# Tuning an antibody Fv against a Pseudoalteromonas regulatory protein

The target is a two-component system regulatory protein from Pseudoalteromonas tunicata, or possibly one domain of it.

Target sequence: MIKINEVRYIAAIGNYSRIYFSTHSPMNYSSLQKIEQRFDATQFFRINRQQLVNLHYVTAIESWITGGFKITLTCGTELEVSRRQTNHFKQLLNL

Starting Fv, numbered sequentially along each chain: VH: QVQLVQSGAEVKKPGSSVKVSCKASGGKSSKFILSWVRQAPGQGLEWMGGIKIILGTTNYAQKFQGRVTITADESSAYMELSSLRSEDTAVYYCATRDILNPPGGFDYWGQGTLVTVSS VL: DIQMTQSPSTLSASVGDRVTITCRASQNIQKGLAWYQQKPGKAPNLLIYKASSLKTGVPSRFSGSGSGTEFTLTISSLQPDDLATYYCQQSIVGITFGQGTKVEVK

Backbone model:
């Protein structure tokens, strides 16, 4: 059972996923794509090919020189929004 | 160059509610992470909750869960505190940081709104 | 919740003294700590963010250090204008302020 409100982000590892909580990061045997289909798109956003982020934990958003974004989570973790996802992310931010 | 201007002081009776506003100028409020912080007379700072306006997400301190509601529109944020008690007498601040800046503390603070709860 | 404990609660020092204020977090907050100065009747004013980064316009006599669970704010040479209450604040899990340190001049 996954406590969705406690999930900070999810990363692909091969065909499996690692789910990051505040204190632990268990493996999940579902692929990132399968997990993405189960989670609410208004709360979780695919930032690149390998990572799905819980927007509730985003605390800073900075532009990269190369046109993507760097996001910082409340725990201090820094993640990258790929160029491919940039327009979708801008729409989310109403930019 | 963000300025936060809060609504005026209020005197309330126990059991009622108060809604304090915080108007932002000099930037779009949609980019703000905005928090409400209160300070009872002679006491320290106490975070009540906040809103990431651009993302539409709210977060509340456990102590205030169920009594506080934080909302925002295009230029303003609002904090409503219900079931007021004398212990809620405090200065209420809005404080903000632009989510598009690097992580940090709250750069901009409103002037504060005194809410007095007296029987 | 992460508890933030400041020490001392009140500090008396002479003009020119080096002043050190300590803030301890109940959990590892890495460098996710800010310091604020508050003068009576005024809103808090941000001094330091990310544990050691000085906000533009803050006098260089203020410095911050630390990481993890223990942090310090240092005023290298206390000035009369530094009479205030100082608060630390974490923002890693929710937001929590320390209880404050009141600095008085002897």
């Amino acid at each position: 059972m996954i406590k969705i409100n406690e999930v900070r982000y999810i990363a692909a590892i091969g065909n499996y996923s690692r789910i990051y909580f505040s204190t632990h990061s268990p493996m999940n045997y579902s692929s990132l794509q399968k997990i993405e289909q189960r989670f609410d798109a208004t709360q979780f956003f695919r930032i690149n090919r390998q990572q799905l982020v819980n927007l509730h934990y985003v605390t800073a958003i900075e532009s990269w020189i190369t046109g993507g974004f760097k996001i910082t989570l409340t725990c201090g973790t820094e993640l990258e929004v790929s160029r491919r996802q940039t327009n979708h992310f801008k729409q989310l931010l109403n930019l | 160059q963000v300025q936060l201007v809060q609504s005026g002081a209020e005197v309330k009776k126990p059991g009622s509610s108060v809604k304090v506003s915080c108007k932002a100028s000099g930037g779009k409020s949609s980019k703000f992470i905005l928090s409400w912080v209160r300070q009872a007379p002679g006491q320290g700072l106490e975070w009540m909750g906040g809103i990431k306006i651009i993302l539409g997400t709210t977060n509340y301190a456990q102590k205030f869960q169920g009594r506080v509601t934080i909302t925002a529109d295009e230029s303003s944020a609002y904090m409503e505190l219900s079931s007021l008690r004398s212990e809620d007498t405090a200065v209420y601040y809005c404080a903000t940081r632009d989510i598009l800046n690097p992580p940090g503390g709250f750069d901009y603070w409103g002037q504060g709104t005194l809410v007095t709860v007296s029987s | 919740d992460i508890q933030m404990t400041q020490s001392p609660s009140t500090l008396s020092a002479s003009v020119g003294d080096r002043v050190t204020i300590t803030c301890r977090a109940s959990q590892n907050i890495q460098k996710g700590l800010a310091w604020y100065q508050q003068k009576p009747g005024k809103a808090p004013n941000l001094l330091i963010y990310k544990a050691s980064s000085l906000k533009t316009g803050v006098p260089s006599r203020f410095s911050g250090s630390g990481s993890g669970t223990e942090f310090t704010l240092t005023i290298s040479s206390l000035q009369p204008d530094d009479l205030a209450t100082y608060y630390c604040q974490q923002s890693i899990v929710g937001i929590t302020f320390g209880q404050g340190t009141k600095v008085e001049v002897k």

All structures and binding outcomes here are computed predictions, and none has been measured.

## 1. VH Ile33Val

What happens when VH Ile33Val shortens a side chain in CDR-H1? The variant ranks worse than the starting design, which remains the baseline, the best design so far.

VH Ile33 rests against Thr59, in a strand of the target. With valine, the model cannot place the Fv on the target with confidence, so there are no new contacts to inspect. Valine is isoleucine minus one methyl group, and that extra reach may be what the contact needs.

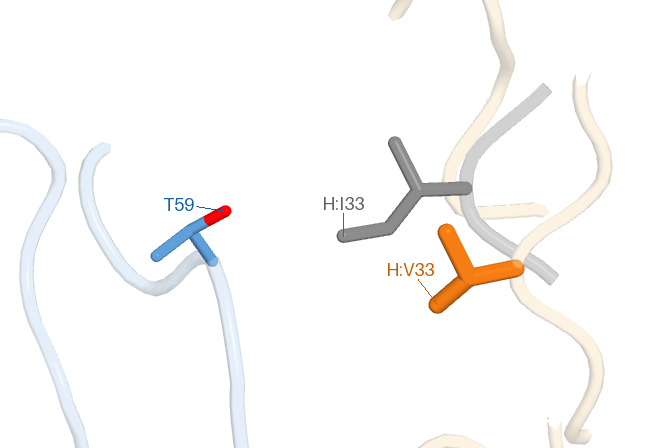
VH Ile33Val beside target Thr59, with the old side chain in gray, the new one in orange and the target's residues in blue. Each close-up shows one of several predicted models, with close polar atoms joined by dashes; a bond that most other predictions lack is treated as absent in the text.

## 2. VL Val93Asp

How does a negative charge fare in CDR-L3, by way of VL Val93Asp? The modelled interaction gets stronger, and this variant becomes the baseline.

The valine only grazes target Arg8, and the same is true of the aspartate. Opposite charges could attract across that gap, but no salt bridge appears. Elsewhere, VL Gln30 gains a hydrogen bond to the backbone of target Ser22, while VH Asn59 loses contact with target His56. The contacts leave the cause of the gain unsettled.

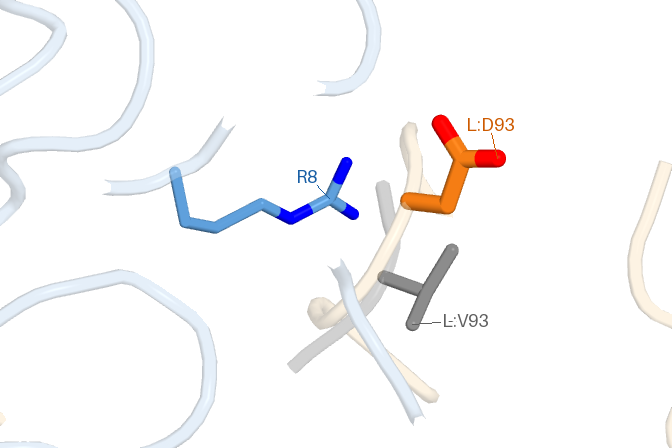
VL Val93Asp with target Arg8.

## 3. VH Lys52Ser

Suppose VH Lys52Ser puts a small polar residue in CDR-H2: what follows? By the model, the variant is far less likely to bind, so the lysine stays.

VH Lys52 lies against target His56 and hydrogen-bonds to its backbone. The serine variant yields no reliable arrangement of the complex. Serine can also donate a hydrogen bond, but it is probably too short to make this one, and it lacks the long carbon chain that lysine lays against the histidine.

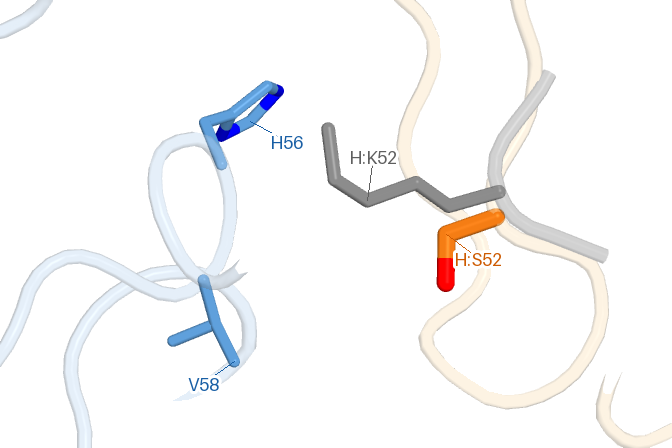
VH Lys52Ser with target His56 and Val58.

## 4. VL Ile92Phe

What does an aromatic ring do in CDR-L3, with VL Ile92Phe? The ranking is about level, and the baseline keeps its isoleucine.

VL Ile92 touches target Ser22 and Cys75 and makes a backbone hydrogen bond to target Arg8. Phenylalanine retains only the Cys75 contact, and the bond from VL Gln30 to target Ser22 also disappears. Since these losses cost so little, the contacts around target Arg8 and Ser22 seem to be secondary. That also argues against crediting the Gln30 bond for the gain in variant 2.

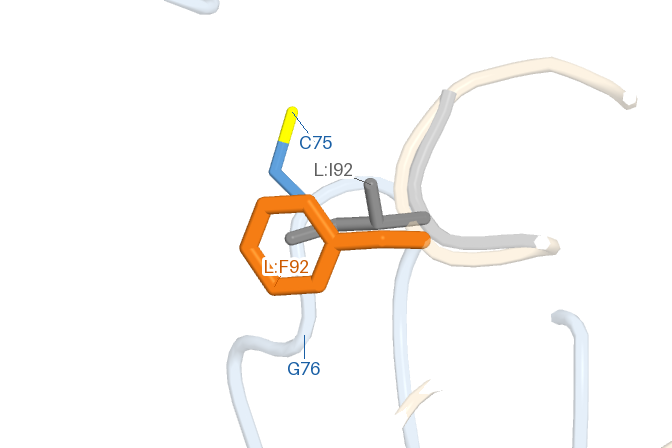
VL Ile92Phe with target Cys75 and Gly76, the old binder laid onto the new pose.

## 5. VH Ile99Tyr

And what of a ring in CDR-H3, from VH Ile99Tyr? This variant ranks far worse and is set aside.

VH Ile99 lies along target Val58, Thr59, Ala60 and Ile61, and its backbone hydrogen-bonds to the backbone of Ile61. With tyrosine, the model finds no placement it can trust. A backbone pairing holds two chains close together, so a plausible reading is that the side chain here must fit a closely defined space, which tyrosine does not.

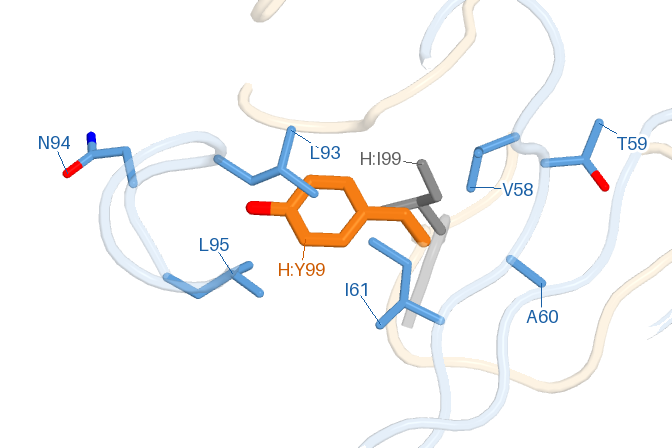
VH Ile99Tyr with target Val58 through Ile61 and Leu93 through Leu95.

## 6. VH Leu55Phe/Thr57Leu

What comes of changing two CDR-H2 residues together, in VH Leu55Phe/Thr57Leu? The modelled interaction gets much stronger, and both mutations enter the baseline.

Beforehand, VH Leu55 touches only target Leu55, and VH Thr57 only target His56. Now VH Phe55 spreads across target Leu55, Val58, Ile61, Leu92 and Leu93, a hydrophobic patch assembled from helix, loop and strand. VH Leu57 keeps the His56 contact and also reaches target Leu55. There are losses too: VH Ile99 lets go of target Thr59 and Ala60, and VH Leu100 of target Leu95.

Covering more nonpolar surface, and so shielding it from water, is the likely source of the gain. Because the mutations arrive together, neither can take the credit alone.

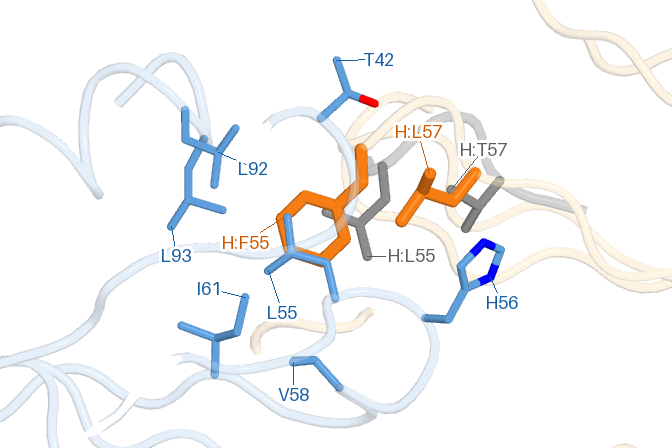
VH Leu55Phe/Thr57Leu with target Thr42, Leu55, His56, Val58, Ile61, Leu92 and Leu93.

## 7. VH Ile99Leu

How much does it matter when VH Ile99Leu exchanges a CDR-H3 residue for its isomer? The variant ranks far worse, and isoleucine is retained.

In this baseline, VH Ile99 touches target Ile61 and pairs with its backbone. Leucine does both and adds target Val58 and Thr59. VH Asn101 also gains a backbone bond to target Ile61, and VH Pro102 meets target Ala60. However, VH Pro103 loses target Ala60 and Thr72, and VH Phe55 loses target Val58.

The loop appears to settle differently, and its new contacts do not make up for the change. Taken with the tyrosine result, this suggests that position 99 depends on the particular shape of isoleucine, which branches right next to the backbone.

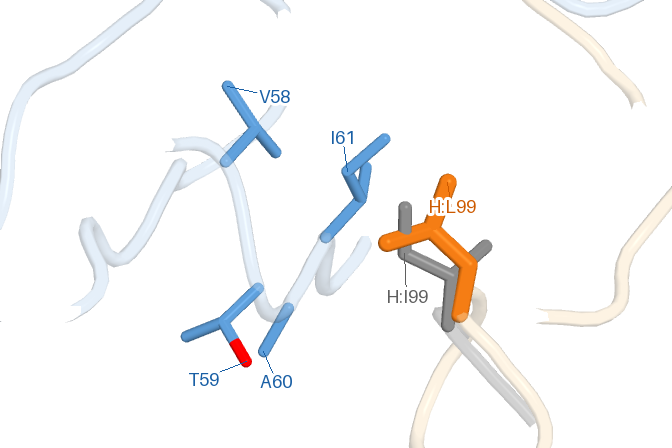
VH Ile99Leu with target Val58, Thr59, Ala60 and Ile61.

## 8. VH Ile54Val

What is the effect of removing a methyl group from CDR-H2, through VH Ile54Val? Predicted binding is essentially unchanged, and the baseline stands.

Both side chains touch Leu93, in a helix near the end of the target chain, so valine seems long enough for the job. The same substitution hurts at VH position 33: how conservative a mutation is depends on where it sits.

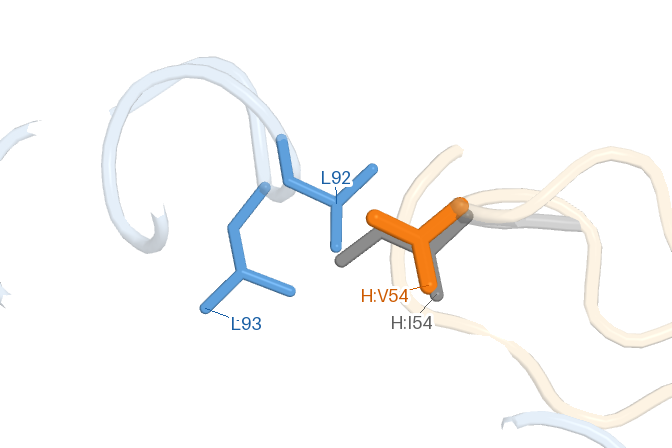
VH Ile54Val with target Leu92 and Leu93.

## 9. VH Leu57Gln

Where does VH Leu57Gln, a polar replacement in CDR-H2, leave the design? It is far less likely to bind, by the model, and leucine stays.

VH Leu57 contacts target Leu55 and His56, whereas glutamine keeps only His56. VH Ile99 regains target Thr59, without rescuing the variant. Threonine also misses target Leu55 from this position, which suggests that a nonpolar side chain reaching that leucine is valuable. This still does not reveal how the gain in variant 6 divides between its mutations.

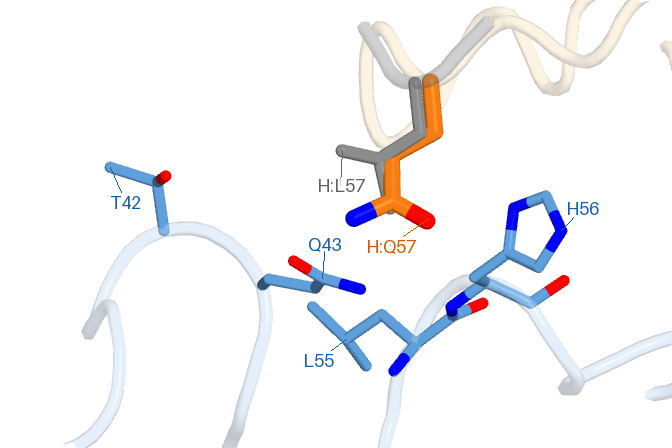
VH Leu57Gln with target Thr42, Gln43, Leu55 and His56.

## 10. VH Leu100Ile

What if VH Leu100Ile moves the branch point of a CDR-H3 side chain? The modelled interaction gets weaker, so the mutation is dropped.

Either residue touches target Ile61, and the differences lie in the neighbours. VH Ile99 gains target Val58, VH Asn101 pairs with the backbone of target Ile61, and VH Pro102 gains target Ala60, while VH Pro103 loses target Ala60 and Thr72. Much the same pattern appears in variant 7. Branching beside the backbone at position 100 may nudge the loop into that less favorable arrangement.

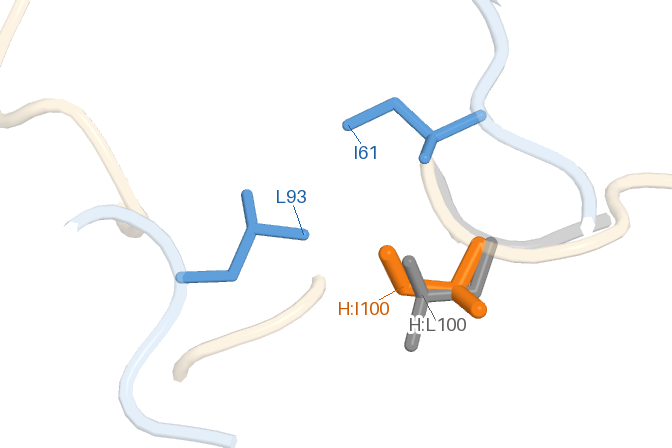
VH Leu100Ile with target Ile61 and Leu93.

## 11. VH Ile54Trp

How does CDR-H2 respond to the largest side chain, in VH Ile54Trp? The variant ranks far below the baseline and goes no further.

VH Ile54 sits against target Leu93, but with tryptophan the position of the Fv becomes uncertain. Since valine is tolerated here, the simplest inference is that the site accepts a compact hydrophobic residue and has no room for a double ring.

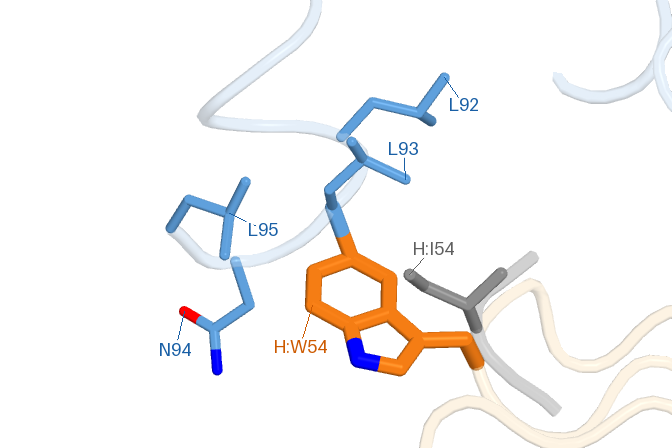
VH Ile54Trp with target Leu92, Leu93, Asn94 and Leu95.

## 12. VH Pro102Leu

What follows when VH Pro102Leu replaces a proline in CDR-H3? The model makes this variant much less likely to bind, and the proline is kept.

VH Pro102 leans on target Glu62. Leucine loses that contact and merely brushes target Ala60, although VH Ile99 picks up Ala60. These small changes hardly explain so large a drop. Proline restricts backbone rotation, so its main role may be to hold the loop in shape.

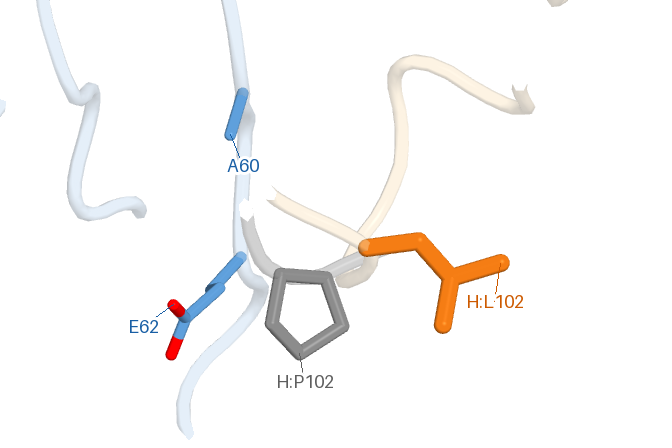
VH Pro102Leu with target Ala60 and Glu62.

## 13. VH Leu100Phe

How does VH Leu100Phe, which makes a CDR-H3 residue aromatic, compare? It ranks better and becomes the new baseline.

Leucine touches target Ile61, while phenylalanine keeps that contact and extends to target Leu93. The ring thus spans strand and helix, on the same hydrophobic patch that VH Phe55 covers. Unlike isoleucine, phenylalanine does not branch beside the backbone, which may let it add surface without upsetting the loop.

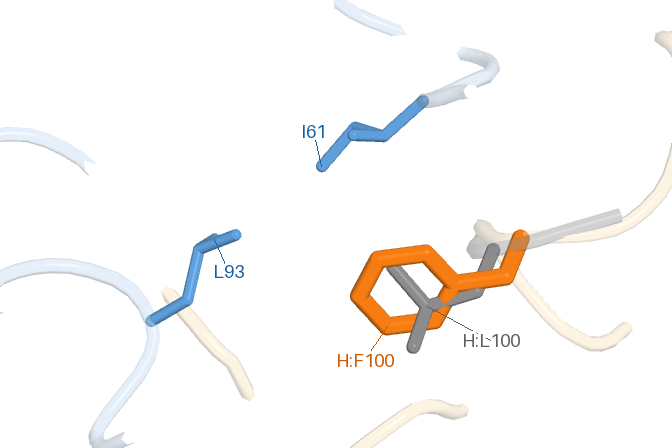
VH Leu100Phe with target Ile61 and Leu93.

## 14. VH Arg97Asp

What does reversing a charge in CDR-H3 do, as in VH Arg97Asp? Predicted binding weakens, and arginine remains in the baseline.

VH Arg97 hydrogen-bonds to both the backbone and the side chain of target Thr59. Aspartate makes no lasting contact with the target. VH Pro103 also loses target Thr59, Ala60 and Thr72, though VH Lys52 gains contact with the side of target His56. Threonine is uncharged, so the likely problem is that aspartate has neither the reach of arginine nor its ability to donate hydrogen bonds.

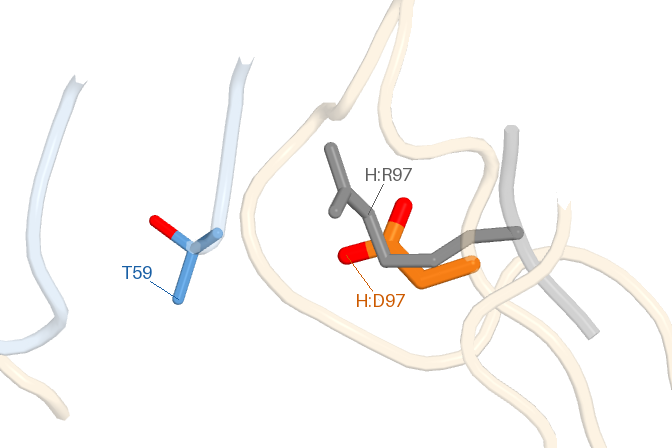
VH Arg97Asp with target Thr59.

## 15. VH Leu57Gly/Pro103Tyr

What results from VH Leu57Gly/Pro103Tyr, which removes a side chain in CDR-H2 and enlarges one in CDR-H3? The pair ranks far worse, and neither mutation is adopted.

In the baseline, VH Leu57 covers target Leu55 and His56, and VH Pro103 lies against target Thr59, Ala60 and Thr72. The variant gives no dependable model of the complex. Glycine cannot supply the nonpolar contact, and tyrosine could crowd the strands or loosen the loop. Either or both could be responsible.

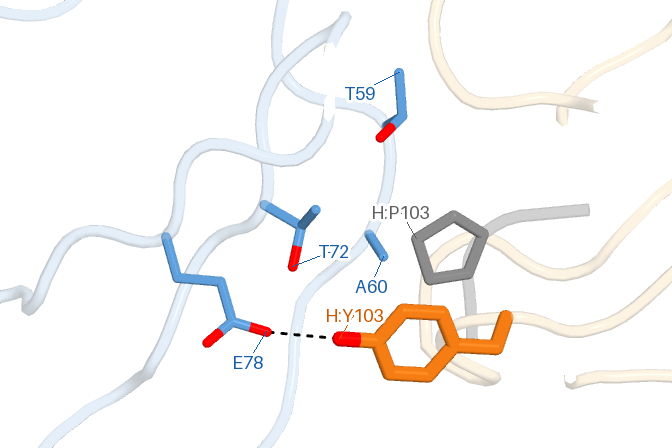
VH Pro103Tyr with target Thr59, Ala60, Thr72 and Glu78.

## What the target wants from a binder

The best design overall is variant 13, which carries VH Leu55Phe/Thr57Leu/Leu100Phe and VL Val93Asp. It ranks far better than the start, and its interface is predicted with confidence.

Final sequence: VH: QVQLVQSGAEVKKPGSSVKVSCKASGGKSSKFILSWVRQAPGQGLEWMGGIKIIFGLTNYAQKFQGRVTITADESSAYMELSSLRSEDTAVYYCATRDIFNPPGGFDYWGQGTLVTVSS VL: DIQMTQSPSTLSASVGDRVTITCRASQNIQKGLAWYQQKPGKAPNLLIYKASSLKTGVPSRFSGSGSGTEFTLTISSLQPDDLATYYCQQSIDGITFGQGTKVEVK

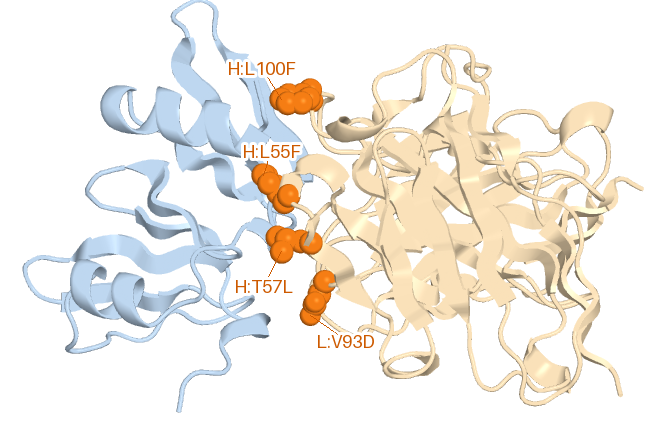
The whole final complex, with the target in pale blue, the binder in pale orange and the side chains that differ from the start as orange spheres.

The predictions favor broad nonpolar coverage of target Leu55, Val58, Ile61, Leu92 and Leu93. Phenylalanines at VH 55 and 100 provide it, flanked by leucine at VH 57 and a compact isoleucine or valine at VH 54.

They also favor a close fit along the target strand from Thr59 to Ile61. VH Ile33 meets Thr59, VH Ile99 pairs with the backbone of Ile61, and VH Pro103 lies against Thr59, Ala60 and Thr72, with VH Pro102 probably shaping the loop. Long hydrogen-bond donors suit the polar anchor points: VH Lys52 for the backbone of target His56, and VH Arg97 for target Thr59. The light chain seems to play a smaller part, with isoleucine or phenylalanine acceptable at VL 92 beside target Cys75, and aspartate preferred to valine at VL 93.

The predictions argue against shortening VH 33, 52 or 97, putting a polar residue at VH 57, or placing tryptophan at VH 54. They also disfavor mutations that may reshape CDR-H3, including leucine or tyrosine at 99, isoleucine at 100 and leucine at 102.